A surface that mixes greasy and charged side chains poses a double problem: a binder must cover the hydrocarbon while leaving the polar groups either a partner or access to water. The target here, a metallophosphoesterase from Bacillales (possibly a single domain of it), presented such a surface, built largely from helices.

Target sequence: MKAKSILSIEDQIVQAKGNVVSDMDGEKVMLNITKGKYYNLGSVGGDIWELLQSPTTIGQVVMKLHEQYDVTEEQCERHVIQFIEKLLKEDLIILNSKEV

Starting antibody Fv: VH: EVQLVQSGAEVKKPGESLKISCKGSGYSDDDNIFGWVRQMPGKGLEWMGDIDTVFLWEYYSEKFKVQVTISADKSISTAYLQWSSLKASDTAMYYCAREDDDDSSTYAYWGQGTLVTVSS VL: DIVMTQTPLSLSVTPGQPASISCRSSQSFESRFYQTGLHWYLQKPGQSPQLLIYEVSNRYEGVPDRFSGSGSGTDFTLKISRVEAEDVGVYYCMQIFSLQITFGQGTKVEIK

Predicted starting complex, target first:
């Protein structure tokens, strides 16, 4: 039951426009032009951000990170969803749900 | 049983640095989100920020993001709160808190608090 | 930032009588999530905060059923149907609608 989140692994997400990104020693630092706010995505968050240059499902993000990092699939999924929720709360990404 | 054990009380002078800790144990899950909450004497609760110990993502309250650093050591299930230069106004109780594995939107577990006293 | 305003800030209650605490947010974000991220905590004298109610109306494990939460939009309420001596302390609402988590000012509940 997904009572705590509106997100599923089948949801598509993509970067919103209006962000300028710099790579600083392998970590991504982002400026949202409209809000005038800086975000340090780090290296892992930067990897996620790069995947979102094109519409990508949450499941694809989870699979890609699970291949790269020593975490269980369950841990990876939960923490990726939490990160995506934070990006949505900041209007940094766009959610395209296909489920009806 | 989940436990959050914080480091002991501190008495410091203005300008000194400080790093306090919160060690977690008893989870069904190895990693989670830890938050820090300040309570000034006789005042209410203020969220300072949190950290994801899986990927080390840090999120700060706008009020505190220049004043403190939040960090974690995943290998020992410990989160940290750190000042480079304490002020007398930093005198407060500092709580760490952790989300429940099943209720990840809430701070379900709380440490005992670390009293920090900063005085000349 | 979302401001959470609690009323009253102090409450004296005769044992066995009901108590009601209001929490009002400066913004509503219900439409963005399945669950409204509005929670209630109790801090008993000399203790750490403890979770009572999560996501508006769900009692956390071990919380007596005399505690109930309700509300929507910008207006939320915690009710204690029959106040007991062990319920003394300061009650806080907390919002997670935005990334900037905020607490209400707190409501001190005393027995008179």
């Amino acid at each position: 039951m997904k009572a705590k989140s509106i997100l599923s692994i089948e949801d598509q997400i993509v970067q919103a426009k209006g962000n300028v990104v710099s790579d600083m020693d392998g970590e991504k630092v982002m400026l949202n032009i409209t809000k005038g706010k800086y975000y340090n995505l780090g290296s892992v968050g930067g990897d996620i951000w790069e995947l979102l240059q094109s519409p990508t499902t949450i499941g694809q993000v989870v699979m890609k990170l699970h291949e790269q990092y020593d975490v269980t699939e369950e841990q990876c999924e939960r923490h990726v969803i939490q990160f995506i929720e934070k990006l949505l709360k900041e209007d940094l990404i766009i959610l395209n749900s296909k489920e009806v | 049983e989940v436990q959050l054990v914080q480091s002991g009380a501190e008495v410091k002078k203005p300008g000194e640095s400080l790093k306090i800790s919160c060690k977690g144990s008893g989870y069904s899950d190895d990693d989670n989100i830890f938050g820090w909450v300040r309570q000034m004497p006789g005042k209410g609760l203020e969220w300072m920020g949190d950290i994801d110990t899986v990927f080390l993502w840090e999120y700060y309250s706008e009020k505190f993001k220049v004043q403190v650093t939040i960090s974690a050591d995943k290998s020992i299930s410990t989160a940290y709160l750190q000042w480079s230069s304490l002020k007398a106004s930093d005198t407060a109780m500092y709580y760490c808190a952790r989300e429940d594995d099943d209720d990840s939107s809430t701070y379900a577990y709380w440490g005992q608090g670390t009293l920090v006293t900063v005085s000349s | 930032d979302i401001v959470m305003t609690q009323t009253p800030l102090s409450l004296s209650v005769t044992p066995g009588q009901p108590a009601s605490i209001s929490c009002r947010s400066s913004q509503s974000f219900e439409s963005r999530f399945y669950q409204t991220g509005l929670h209630w905590y109790l801090q008993k004298p000399g203790q750490s905060p403890q979770l009572l109610i999560y996501e508006v109306s769900n009692r956390y494990e071990g919380v007596p059923d005399r505690f109930s939460g309700s509300g929507s939009g910008t207006d939320f309420t915690l009710k204690i149907s029959r106040v007991e001596a062990e319920d003394v302390g300061v009650y806080y609402c907390m919002q997670i609608f935005s990334l900037q988590i905020t607490f209400g000012q707190g409501t001190k509940v005393e027995i008179k």

Every gain, loss and tie described here, like every structure, was estimated by computation and not measured. Binder residues carry H: for the heavy chain or L: for the light chain, and target residues have no prefix. Numbering is sequential along each chain and follows no antibody scheme. Each variant was made from the best design so far, the incumbent, and compared with it.

The first variant was H:W57I + L:F33Y. In CDR-H2, H:Trp57 lay against Val44, Ile48 and Phe83, while L:Phe33 in CDR-L1 grazed Ile6. Predicted affinity increased, and this variant became the incumbent. H:Ile57 met Gly45 and Phe83, L:Tyr33 settled against Leu7 and Leu95, and H:Phe55 gained contact with Leu65 and Val80. Removing the bulky indole may have let that nearby phenylalanine seat more fully, although neither edit was tested alone.

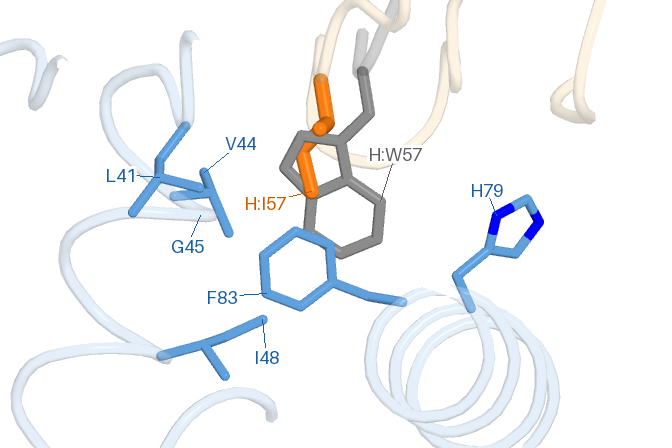
H:W57I is shown near Val44, Gly45, Ile48 and Phe83, with the old side chain gray, the new one orange and target residues blue. Throughout, dashed lines are the polar contacts of just the one model drawn; a bond that most other predictions lack is treated as absent in the text.

H:E99N + H:D102Q neutralized two acids in CDR-H3. H:Glu99 had hydrogen-bonded to Gln82, and H:Asp102 had touched Met1 and shared a backbone hydrogen bond with Ala3. The variant came out far behind in the prediction and could not be placed reliably on the target. Asparagine may have been too short to reach Gln82, but the other edit or the lost charge could also have mattered.

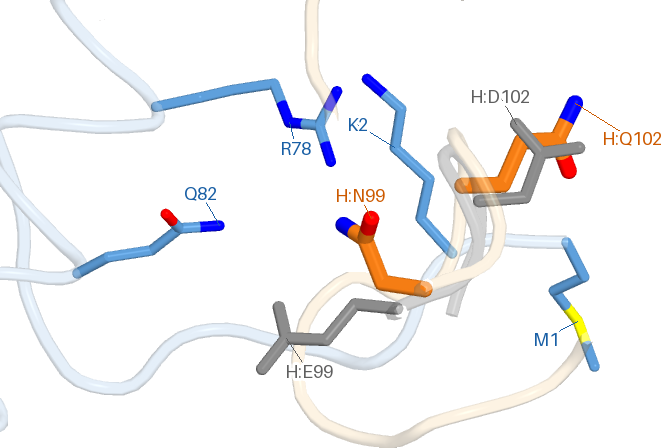
H:E99N + H:D102Q is shown with Met1, Lys2, Arg78 and Gln82.

L:Y34F removed the hydroxyl from a CDR-L1 ring that rested on Glu85 and Lys89. Predicted affinity was essentially unchanged, and the edit was not kept. L:Phe34 retained both contacts and added Leu88; elsewhere, H:Asp31 gained a salt bridge to Arg78 and H:Glu99 lost its bond to Gln82. The ring seemed to do the packing without needing the hydroxyl.

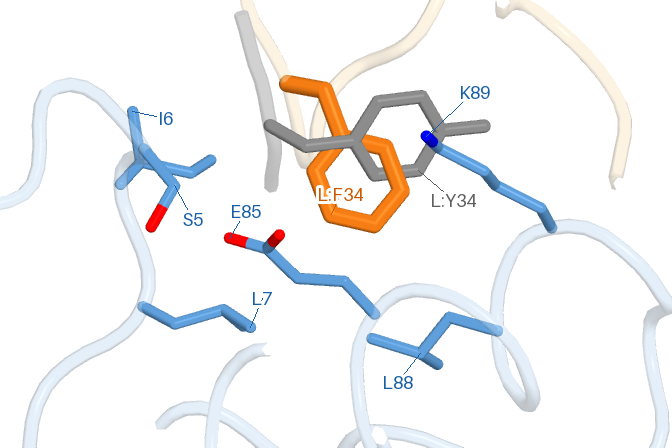
L:Y34F is shown beside Glu85, Leu88 and Lys89.

Next along that loop, L:Q35P replaced a glutamine that only brushed Lys4 and Ile6. The variant was predicted to bind much worse, and no dependable arrangement of the complex emerged. Proline restricts the backbone and lacks an amide hydrogen, so a distorted loop was a likelier cause than the loss of such light contacts.

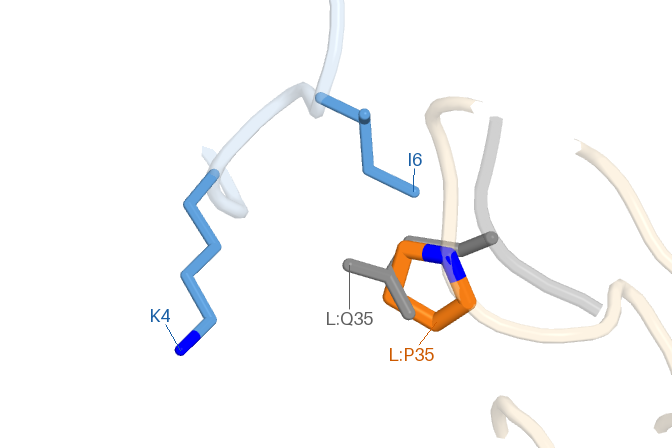
L:Q35P is overlaid on the incumbent's pose, near Lys4 and Ile6.

H:D30T changed a CDR-H1 aspartate that had no persistent contact with the target. It came out ahead in the prediction and was carried forward. H:Thr30 found no regular partner either, so contacts did not explain the gain. An effect on loop shape, or less repulsion within a run of aspartates, was possible.

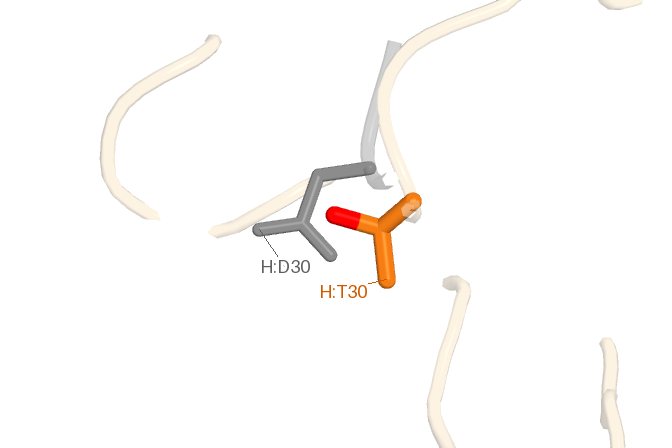
H:D30T is shown with no target residue near enough to draw.

L:Y34H + L:F97T altered the tyrosine lying on Glu85 and Lys89 and a CDR-L3 phenylalanine that skimmed Lys89. Predicted affinity decreased sharply, and the binding geometry became uncertain. Both replacements were smaller and more polar, and may have offered too little surface to the hydrocarbon stem of Lys89.

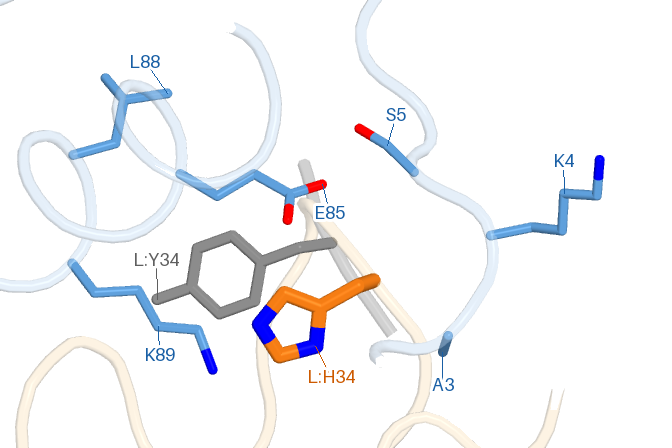
L:Y34H is shown with Glu85, Leu88 and Lys89.

H:D52S + L:Y34T changed the same tyrosine along with H:Asp52, a CDR-H2 residue that pressed against His79 and hydrogen-bonded to it. This pair fell far behind in the prediction, with no trustworthy placement. Serine lacks the reach and charge of aspartate, and threonine cannot supply a flat ring face; either loss could have been responsible.

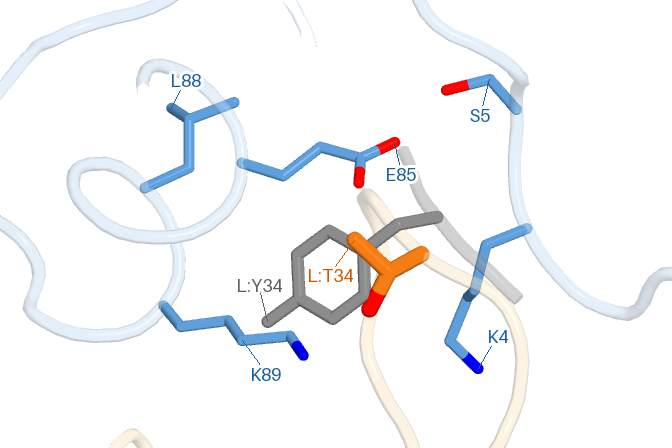
L:Y34T is shown near Ser5, Glu85, Leu88 and Lys89.

H:E99S shortened the CDR-H3 glutamate that bonded to Gln82, this time as a single edit. The variant was predicted to bind worse. H:Ser99 made no lasting target contact, although H:Asp100 now touched Met1, the H:Asp102 backbone bonded to Gln82, and H:Asp103 bonded to the backbone of Ser5. These additions apparently did not make up for the long, charged side chain.

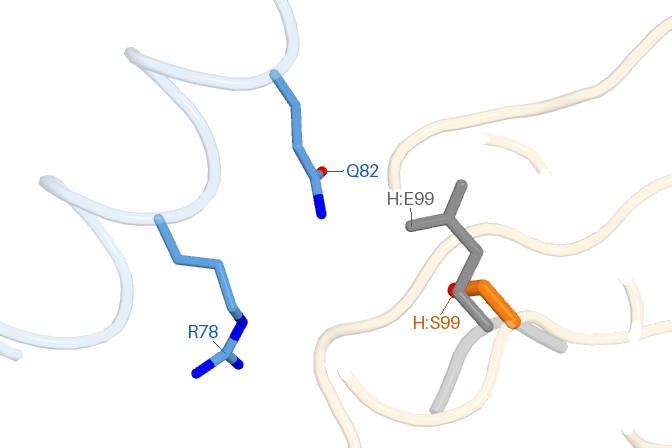
H:E99S is shown with Arg78 and Gln82.

In H:I57T + L:L99I, the old isoleucine lay on Phe83, while the CDR-L3 leucine touched Tyr39, Lys86 and Glu90 and bonded to Glu90 through its backbone. Predicted affinity decreased. H:Thr57 merely grazed Gly45, and L:Ile99 lost Tyr39 and the backbone bond, though H:Asp50 gained a salt bridge to Lys86. Poorer packing against the target's aromatic rings plausibly outweighed the new ion pair.

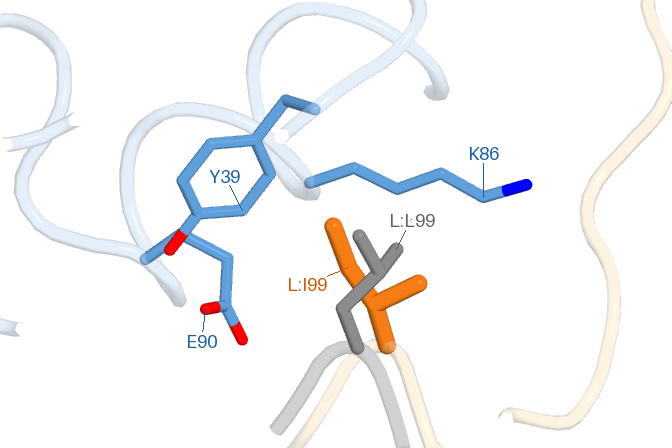
L:L99I is shown among Tyr39, Lys86 and Glu90.

H:D29Y + H:I33H brought two rings into CDR-H1, where H:Asp29 had hydrogen-bonded to Gln75 and H:Ile33 had leaned on Gln82. The prediction put this variant behind the incumbent. H:Tyr29 had no stable partner, although H:Asp31 picked up Gln75, Arg78 and His79. H:His33 bonded to Gln82 while H:Glu99 ceased to, suggesting that the histidine had only traded one hydrogen bond for another.

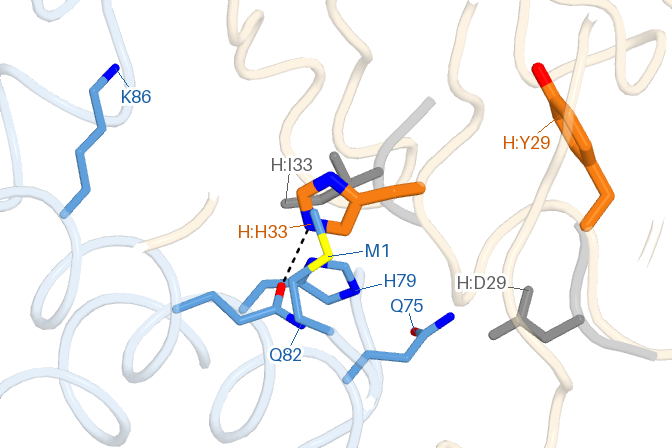
H:D29Y + H:I33H is shown near Gln75, His79 and Gln82.

H:D101W + L:L99N replaced a CDR-H3 aspartate whose backbone bonded to Arg78, together with the leucine among Tyr39, Lys86 and Glu90. A large decrease in predicted affinity followed, and the complex could not be modelled with confidence. The indole may have crowded its loop, or the polar asparagine may have been a poor substitute for leucine's packing.

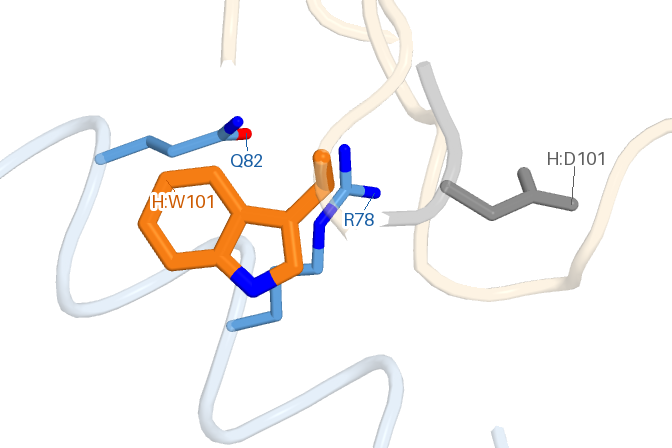
H:D101W is superimposed on the incumbent's pose, beside Arg78 and Gln82.

H:D102S + L:Y33R changed an aspartate that by now had no consistent target contact and the tyrosine resting on Leu95. The variant came out behind in the prediction. H:Ser102 remained unengaged, L:Arg33 lay against Ile6 instead of Leu95, and H:Asp31 formed a salt bridge with Arg78. A flexible cation probably suited the leucine surface less well than a ring.

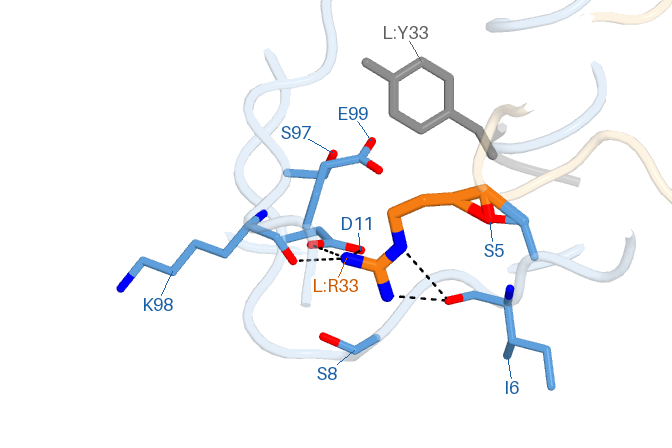
L:Y33R is shown with target residues including Ser5, Ile6, Ser8 and Asp11.

H:D31T + L:Y33L exchanged that tyrosine on Leu95 for leucine and altered a CDR-H1 aspartate in faint contact with Gln75. Binding was predicted to be far worse, with no reliable structure to inspect. Hydrophobicity without a ring may have been insufficient at L:33, but the edit to H:Asp31, which had paired with Arg78 in some variants, confounded that reading.

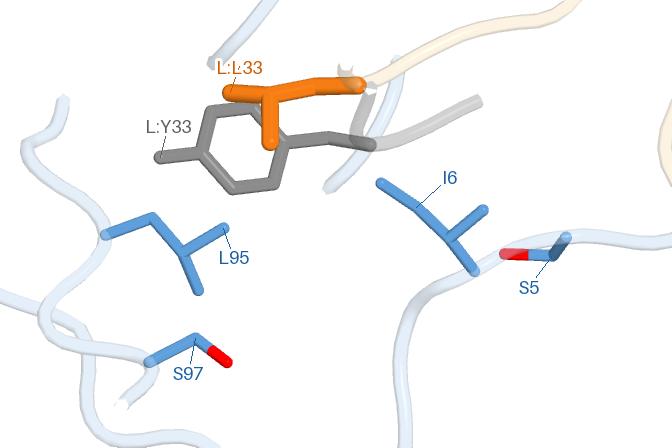
L:Y33L is shown near Ser5, Ile6 and Leu95.

H:V54L + H:D103G lengthened a CDR-H2 valine that touched Val71 and His79, and removed a CDR-H3 side chain with no regular partner. The variant was predicted to bind better and became the incumbent. H:Leu54 kept both contacts and reached Gln75, while H:Gly103 brushed Ala3. H:Phe55 traded Cys76 for Ile48, and L:Tyr33 gained a backbone-to-backbone bond with Ile6. Fuller packing by leucine, a more pliable and less acidic CDR-H3, or both could have accounted for the gain.

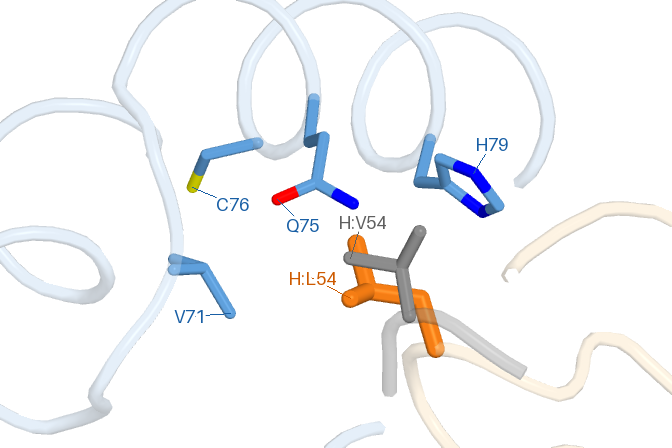
H:V54L is shown with Val71, Gln75, Cys76 and His79.

L:F97H + L:L99I edited CDR-L3 at the phenylalanine skimming Lys89 and the leucine against Tyr39, Lys86 and Glu90. Predicted affinity decreased. Yet L:His97 still skimmed Lys89, L:Ile99 kept the leucine's partners, and both its backbone and L:Ser98 gained hydrogen bonds to Glu90. The contacts did not explain the result, although both variants containing L:L99I had fallen behind.

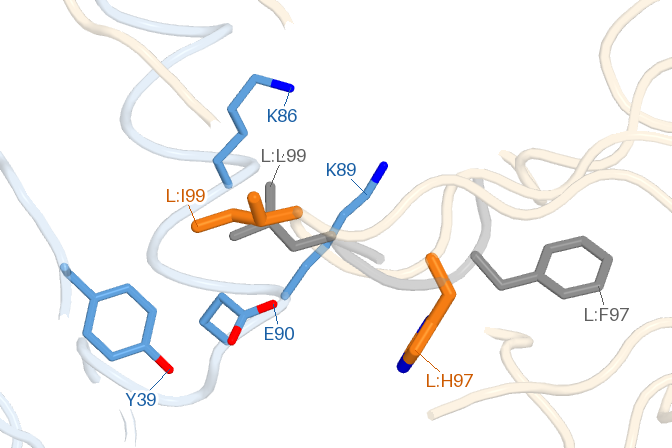
L:F97H + L:L99I is shown beside Tyr39, Lys86, Lys89 and Glu90.

H:L54I + L:S98A moved the branch point of the side chain lying on Val71, Gln75 and His79, and took the hydroxyl from a CDR-L3 serine that just reached Lys89. The variant landed far behind in the prediction, its position on the target unresolved. Isoleucine may have fitted poorly, but valine also branches near the backbone and had been tolerated, so branching alone was no explanation, and the serine edit may have contributed.

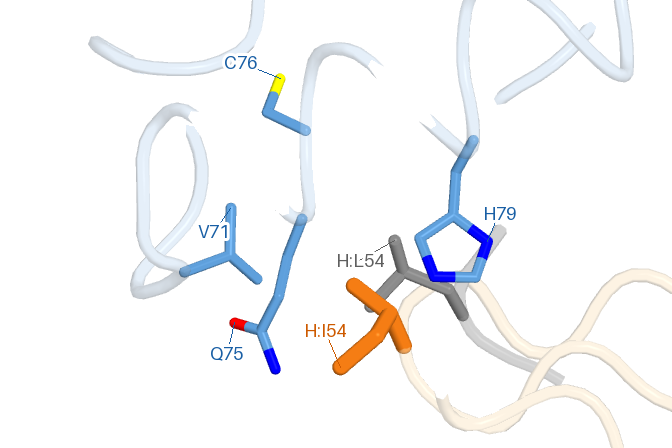
H:L54I is shown near Val71, Gln75, Cys76 and His79.

H:L54F + L:Y34F placed phenylalanine at the same leucine site and at the tyrosine on Glu85 and Lys89. Predicted affinity decreased greatly. H:Phe54 kept Val71 and His79 but lost Gln75, while L:Phe34 again added Leu88. Packing of H:Asp29 on Gln75 and of H:Asp102 on Lys2 also disappeared. Because L:Y34F alone had been neutral in an earlier incumbent, the bulky ring at H:54 was the likelier cause.

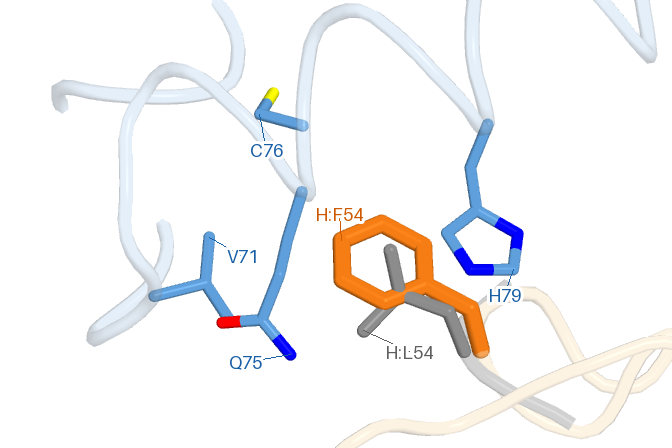
H:L54F is shown against Val71, Gln75, Cys76 and His79.

The best design overall therefore carried H:D30T + H:V54L + H:W57I + H:D103G + L:F33Y. It was predicted to bind far better than the starting antibody, with moderate confidence in the modelled interface.

Final sequence: VH: EVQLVQSGAEVKKPGESLKISCKGSGYSDTDNIFGWVRQMPGKGLEWMGDIDTLFLIEYYSEKFKVQVTISADKSISTAYLQWSSLKASDTAMYYCAREDDDGSSTYAYWGQGTLVTVSS VL: DIVMTQTPLSLSVTPGQPASISCRSSQSFESRYYQTGLHWYLQKPGQSPQLLIYEVSNRYEGVPDRFSGSGSGTDFTLKISRVEAEDVGVYYCMQIFSLQITFGQGTKVEIK

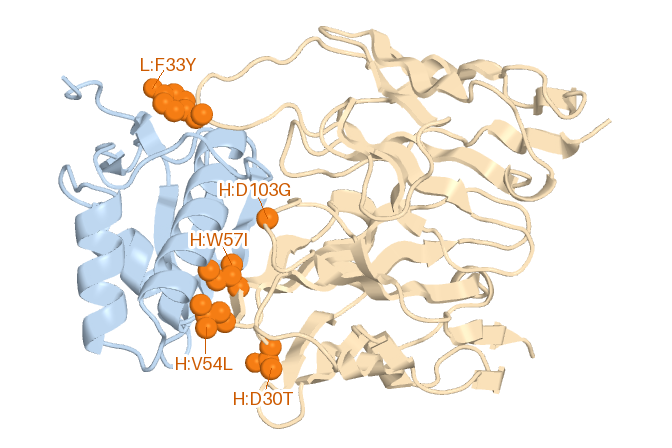
The whole final complex is shown with the target pale blue, the binder pale orange and side chains that differ from the start as orange spheres.

The predictions favored a hydrophobic center of carefully sized CDR-H2 side chains: leucine at H:54 against Val71, Gln75 and His79, isoleucine at H:57 against Gly45 and Phe83, and the unedited H:Phe55 among Val44, Ile48, Leu65, His79 and Val80. Around it they favored acids with specific partners, namely H:Asp29 with Gln75 and Arg78, H:Asp52 with His79, and H:Glu99 with Gln82. The unpartnered acids at H:30 and H:103 were dispensable. In the light chain, the preference was for tyrosine at L:33 against Leu7 and Leu95, a six-membered aromatic ring at L:34 across Glu85 and Lys89, and leucine at L:99 among Tyr39, Lys86 and Glu90.

The predictions argued against proline at L:35 and against shortening H:Glu99. Less certainly, because the edits came in pairs, they disfavored phenylalanine or isoleucine at H:54, isoleucine at L:99, loss of the ring at L:33, and small polar residues at the packing positions. Extra hydrogen bonds and salt bridges did not by themselves signal higher predicted affinity.